# Recognition of a NADAR domain-containing protein by a minibinder

The target is a NADAR domain-containing protein from Cyanobacteriota.

Target sequence: MAIYFYKADQPYGCFSNFSPHPVTIDGKQWPTVEHYYQAHKLLGTPDQPLMEMIRQVATPEEAAAIGRDRARTIRADWKTAKRSVMWRGVLTKFLTHLDLQQTLLKTGEEWLIEDSPRDYYWGCGKDGSGQNELGKMLMQVRTQIRNEISQTQRDRID

Starting binder sequence: RLTREEFLVMLRDDDDGYEFMMVYEASREASAGSPELVRAYDAAYDEYFATGSLSEEQIELFRQ

Predicted complex (target, then binder):
């Protein structure tokens, strides 16, 4: 069985990058993973000053709108960097927010699928044919966190 | 209709695969009568999502 998630206000919506779960990375707090992700498209470009504007907007929808604007100059290495950027944001989120961590662990071995009608890379797209890279990444984070917990428990046992 | 340069900019800036999928689906459907072309478009699909880019031959496959 698979768990589908998409809107932040629906079941498992806390898995969405839009969920209101701040992350602190490199000494700066980002209101959501989406804020962090969209801002880091601009790193090292003439639009780098807009990263702070993205961090300051109230909603992930606003952050996404700024980052997706066709006027933005996106960093040349984005196609390869976006995985590392997303990984850091998502991992930090689930290490920071222990209630989310527990929710993720309770999914056991279920497939996690971002049911985004638009996103064919991170999500499954309109027809389910998308790559679901965010769902795959969440399952990797789930495994990593489970392994860390198991190692910590073994290290503590007399 | 996209020029070669406009198509390359679209691929470079395409974060969620949406615009690529629209072009891919339309091109594949238009070529449904040619198994060779369908295979070529499906190979381009795999390459694009694996690497974020296309070969020169694959780029020419999508030109009008």

All structures and effects described here are predictions, and none rests on a binding measurement.

## The end of helix 1 and the binder's loops

The first candidate carries R12Y and is inferior by the score to the starting design, which remains the reference, the best design so far. In helix 1, binder Arg12 only grazes target Lys79. Tyrosine instead forms a hydrogen bond to the backbone of target Ile74. The added bond does not explain the decline, though losing the positive charge may contribute.

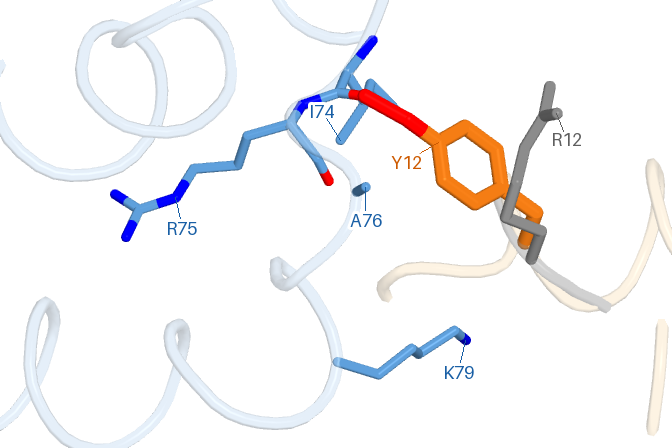
R12Y, with the old side chain in gray, the new one in orange, and target Ile74, Arg75, Ala76 and Lys79 in blue. Each close-up shows one of several predicted models, with close polar atoms joined by dashes; the text follows the consensus of the predictions, so the two can differ.

G52Q, a loop change, is far inferior by the score. Binder Gly52 lies at the edge of contact with target Lys79, and with glutamine there the binder cannot be placed reliably on the target. The loop may need glycine's small size or its unusual range of backbone angles.

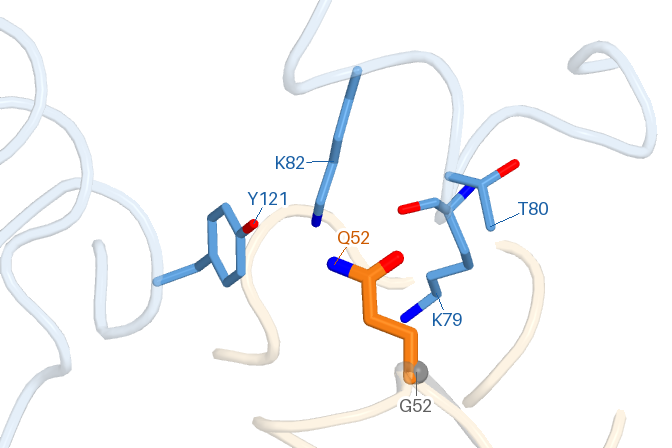
G52Q laid onto the reference pose, with target Lys79, Thr80, Lys82 and Tyr121.

Combining D14L with M21D gives a markedly inferior candidate. In the reference, the backbone of binder loop residue Asp14 hydrogen-bonds to target Lys79, while Met21 of binder helix 2 rests against target Tyr120. No dependable complex is predicted afterward. A carboxylate is a poor substitute for methionine beside an aromatic ring, but either change could be responsible.

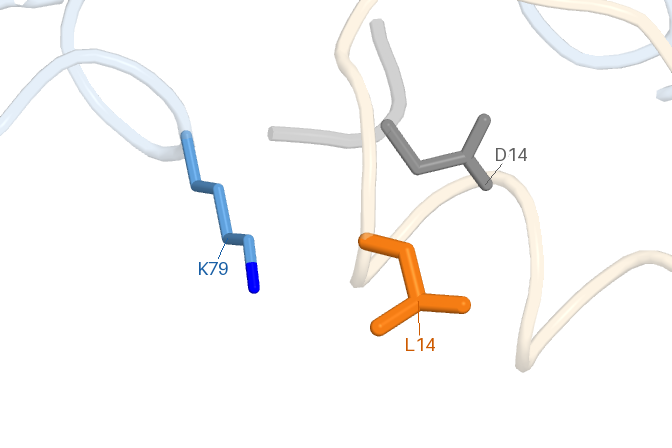
D14L, shown with target Lys79.

## The aromatic contacts and the acidic loop

By the score, the pair Y18E and F49Y is far inferior. Binder Tyr18, in helix 2, lies against target Arg118, and binder Phe49, in helix 3, fits against target Tyr120, Tyr121 and Gln131. The candidate's placement is uncertain. Glutamate removes a broad ring surface, and the added hydroxyl at position 49 may lack room, but these effects cannot be separated.

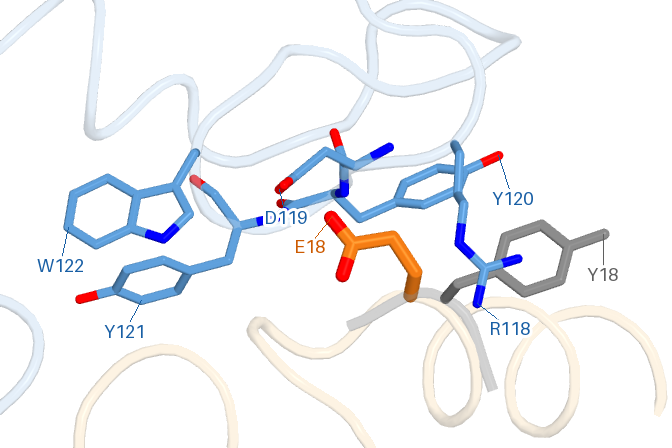
Y18E superimposed on the reference pose, with target Arg118 through Trp122.

D15Y together with Y18L also proves greatly inferior. Binder Asp15, in the acidic loop after helix 1, forms salt bridges with target Lys41 and Lys82 and hydrogen bonds with target Tyr37 and Trp78. A bulky, neutral tyrosine is unlikely to reproduce this network, while leucine removes the ring that meets target Arg118. The prediction settles on no clear binding mode.

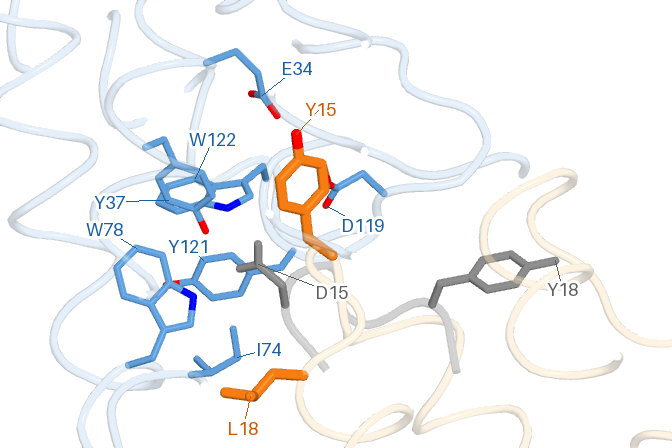
D15Y and Y18L among target residues including Tyr37, Trp78, Asp119 and Tyr121.

## Helices 1 and 2 and the loop between them

The candidate with L11P and E19I is inferior by a wide margin. In the reference, the backbone of binder Leu11 hydrogen-bonds to target Lys79, and binder Glu19 forms a salt bridge with target Arg70. Proline may distort helix 1, and isoleucine cannot supply the charge on helix 2. No trustworthy arrangement of the two chains emerges.

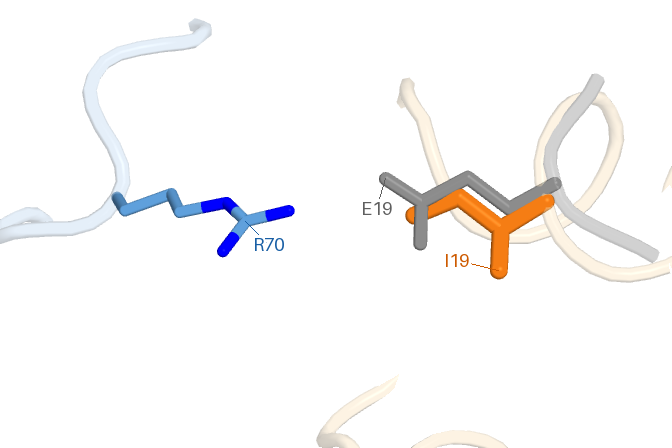
E19I laid onto the reference pose, beside target Arg70.

With R12E and E29D, the design is again far inferior by the score. Binder Arg12 has only a glancing contact with target Lys79, and Glu29 in binder helix 2 has no lasting partner, so the contacts say little about why the complex becomes uncertain. Charge reversal next to the binder's run of aspartates could create internal repulsion.

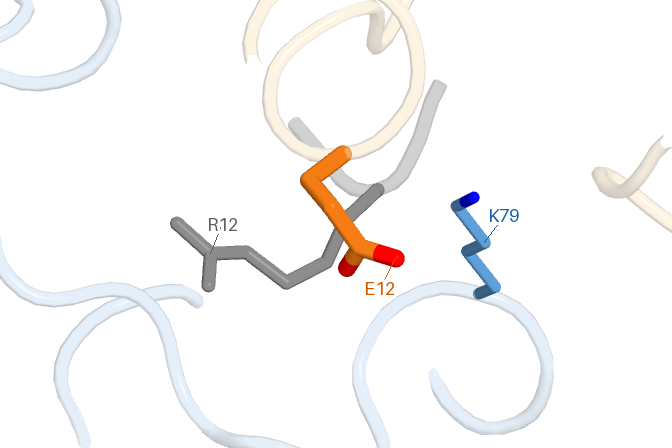
R12E, shown with target Lys79.

Pairing D15Y with E25R yields a much inferior candidate. Binder Glu25, in helix 2, sits near the like charge of target Asp127, so arginine might seem a better match. Yet tyrosine removes the binder carboxylate that pairs with target Lys41 and Lys82, and no reliable complex results. Both candidates containing D15Y fare badly, which casts suspicion on that change without isolating it.

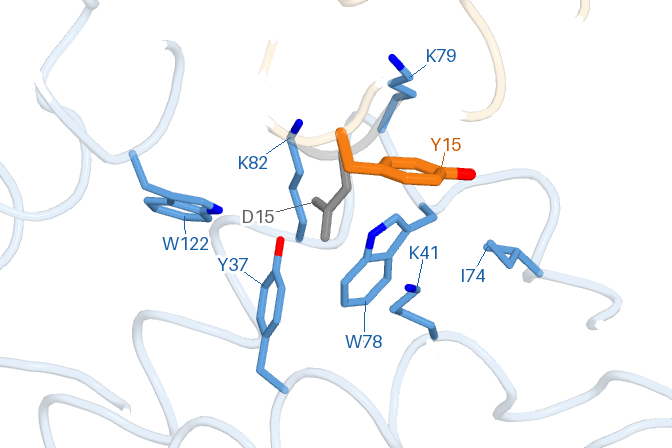
D15Y with target residues including Tyr37, Lys41, Trp78 and Lys82.

L11F with E19L is far inferior to the reference. Leucine, like isoleucine before it, cannot keep the salt bridge from binder position 19 to target Arg70. Phenylalanine could in principle preserve the backbone bond to target Lys79, but its ring needs more space. The binder's position is too uncertain to show which matters more.

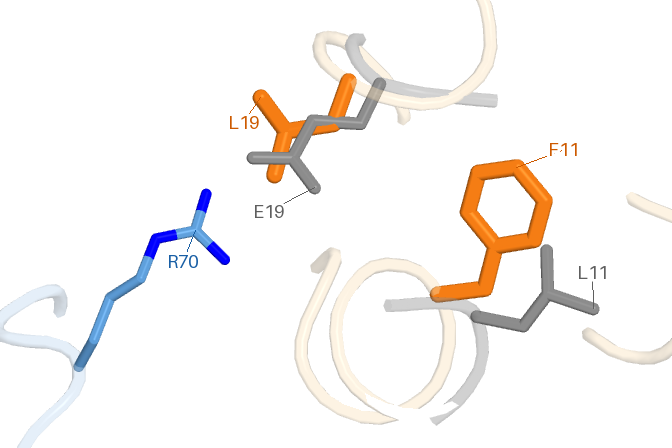
L11F and E19L, shown with target Arg70.

## The margins of the interface

On its own, M22R makes the design greatly inferior by the score. Binder Met22, in helix 2, has no persistent contact with the target, so no lost interaction explains why the candidate lacks a well-defined placement. Arginine may disturb the binder's own packing or bring a positive charge too near the target's arginines.

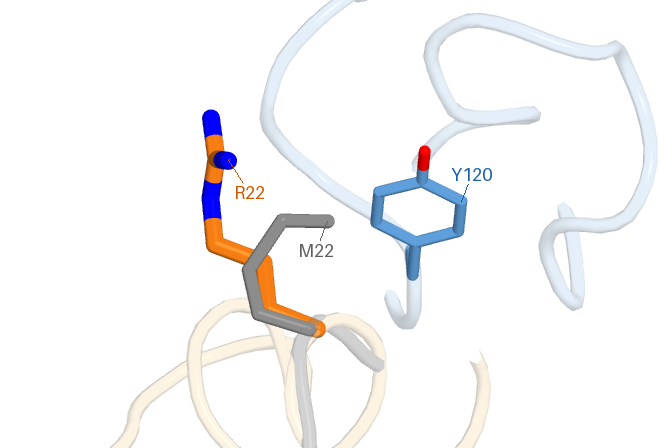
M22R superimposed on the reference pose, near target Tyr120.

The single change G52I is likewise far inferior. The faint contact of binder Gly52 with target Lys79 gives way to an unresolved complex. A polar and a nonpolar side chain now have the same effect here, which points to limited space or backbone geometry more than to polarity.

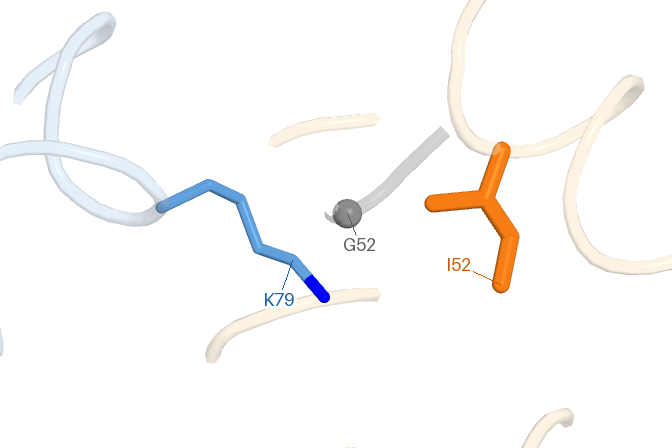
G52I laid onto the reference pose, beside target Lys79.

R12Q is inferior by the score. Glutamine brushes target Lys79 much as arginine does, but the neighboring binder Asp13 loses its contact with target Ile74. Position 12 may therefore influence how the end of helix 1 sits on the target, despite touching little itself.

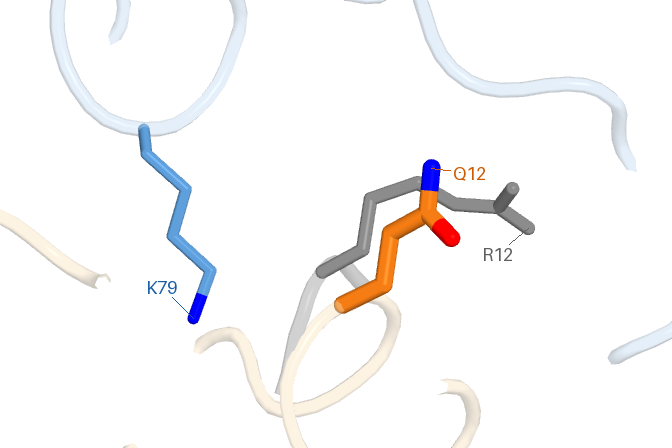
R12Q, shown with target Lys79.

A far inferior candidate results from L11Y. The reference contact, from binder Leu11 to target Lys79, uses only the binder's backbone, yet tyrosine leaves the chains without a credible fit. Since proline and phenylalanine here also occur in far inferior candidates, leucine's shape may help hold this part of the helix in position.

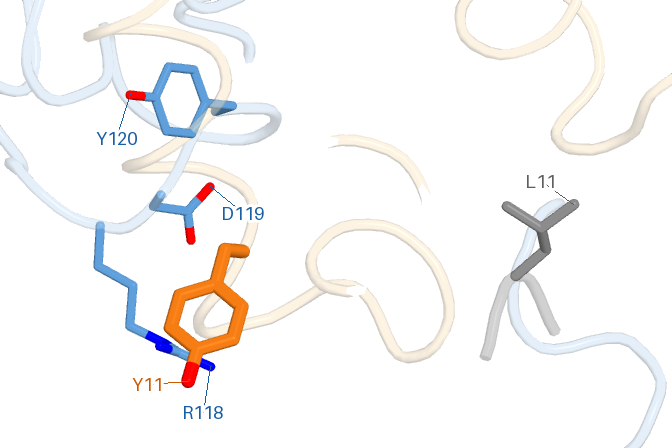
L11Y superimposed on the reference pose, with target Arg118, Asp119 and Tyr120.

## The target loops around Tyr120 and Gln131

Y45F, in helix 3, is inferior by a large margin. Binder Tyr45 hydrogen-bonds to the backbone of target Ser129 and to target Gln131. Phenylalanine keeps the ring and lacks only the hydroxyl, yet the complex is no longer predicted with confidence. This isolates the hydroxyl as important, probably because its bonds fasten the helix to the target loop.

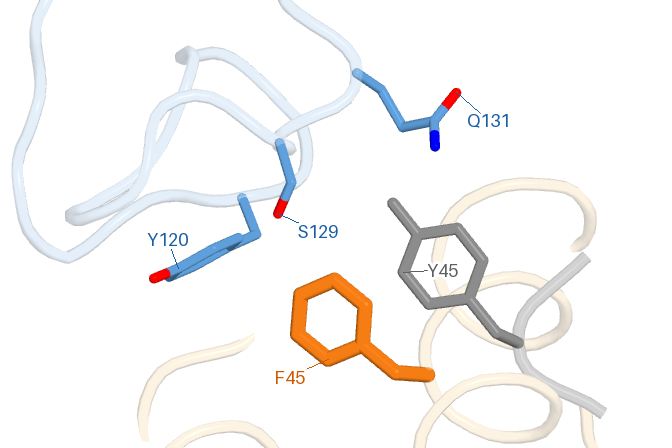
Y45F with target Tyr120, Ser129 and Gln131.

The combination of D16H and M21L is far inferior by the score. Binder Asp16 forms a salt bridge with target Arg118 and backbone-to-backbone hydrogen bonds with target Tyr120 and Tyr121, although it lies against the like-charged target Asp119. Histidine would ease that repulsion at the cost of the salt bridge, and branched leucine may fit target Tyr120 less well than binder Met21 does. No dependable structure is available to distinguish these possibilities.

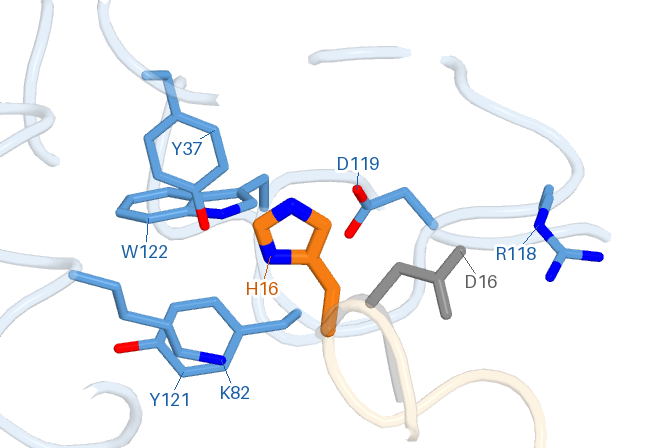
D16H laid onto the reference pose, with target residues including Arg118, Asp119 and Tyr121.

## The target loop from Arg70 to Ile74

The candidate with D13Y and S31H is far superior by the score and becomes the reference, carrying both changes forward. Binder Asp13 touches only target Ile74, whereas Tyr13 lies against both Arg70 and Ile74 of the target and hydrogen-bonds to the backbone of target Arg72. Binder Arg12 also gains a hydrogen bond to the backbone of target Ile74.

Tyrosine seems suited to this loop, offering a ring for its side chains and a polar group for its exposed backbone. Position 31, in binder helix 2, has no regular target contact as serine or histidine. The contacts thus point to D13Y, although neither change is tested alone.

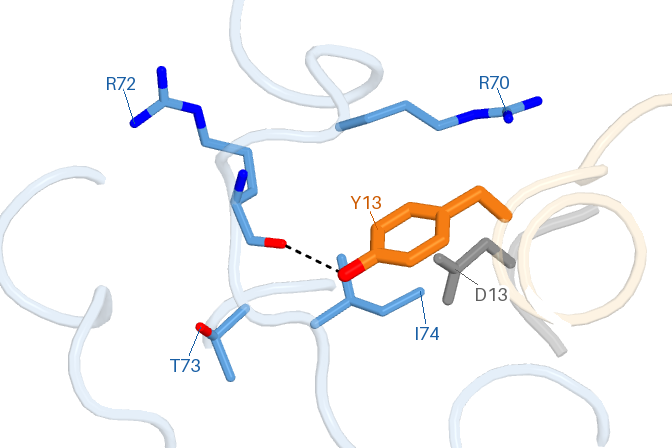
D13Y with target Arg70, Arg72, Thr73 and Ile74.

Applied to this new reference, R12Y is superior by the score and is kept. Binder Tyr12 retains the hydrogen bond to the backbone of target Ile74 and also nestles against that residue. Binder Tyr13 gains a hydrogen bond to the backbone of target Arg70, while binder Asp15 loses its salt bridge with target Lys41. The same change is inferior in the starting design, so its value depends on context. Plausibly, Tyr13 seats the helix end where a second ring can pack usefully.

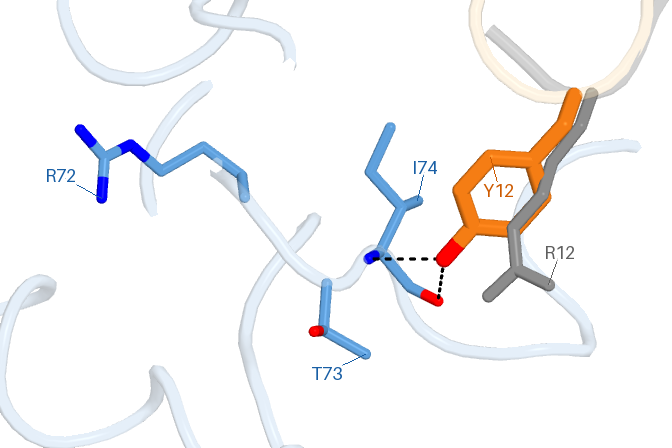
R12Y with target Arg72, Thr73 and Ile74.

## The interface as a whole

The best design overall carries R12Y, D13Y and S31H. It is far superior to the start by the score, and its interface is predicted with confidence.

Final binder sequence: RLTREEFLVMLYYDDDGYEFMMVYEASREAHAGSPELVRAYDAAYDEYFATGSLSEEQIELFRQ

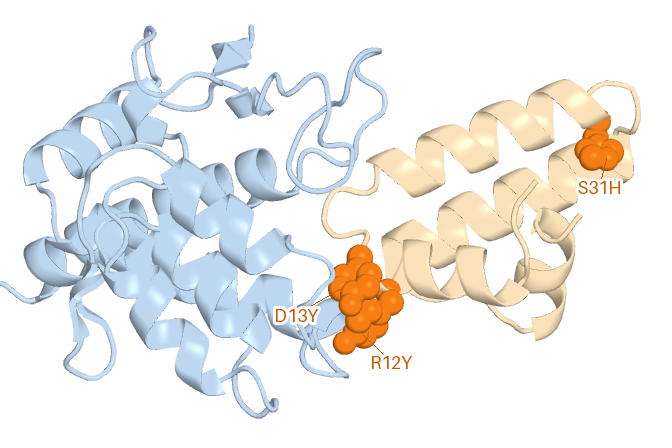
The whole final complex, with the target in pale blue, the binder in pale orange, and the side chains that differ from the start as orange spheres.

The predictions favor a binder with an acidic loop flanked by aromatic side chains. Binder Asp15 supplies a small carboxylate to the site formed by target Tyr37, Trp78 and Lys82, while binder Asp16 and Glu19 pair with target Arg118 and Arg70, respectively. Target Lys79 hydrogen-bonds to binder Tyr48 and to the binder backbone at positions 11 and 14.

Along the target loop from Arg70 to Ile74, the favored design has tyrosine at binder position 13 and, in that setting, at position 12. Around target Tyr120, it presents the rings of binder Tyr18 and Phe49 and the flexible, nonpolar Met21. Binder position 45 needs its tyrosine hydroxyl, which reaches target Gln131.

Single changes argue against removing that hydroxyl, enlarging binder Gly52, or placing tyrosine at position 11 or arginine at position 22. Paired changes argue, less directly, against replacing the binder's acids at positions 14, 15, 16 and 19 or altering its packing around target Tyr120. Overall, the predictions favor preserving this charged and aromatic framework while extending contact at the end of helix 1.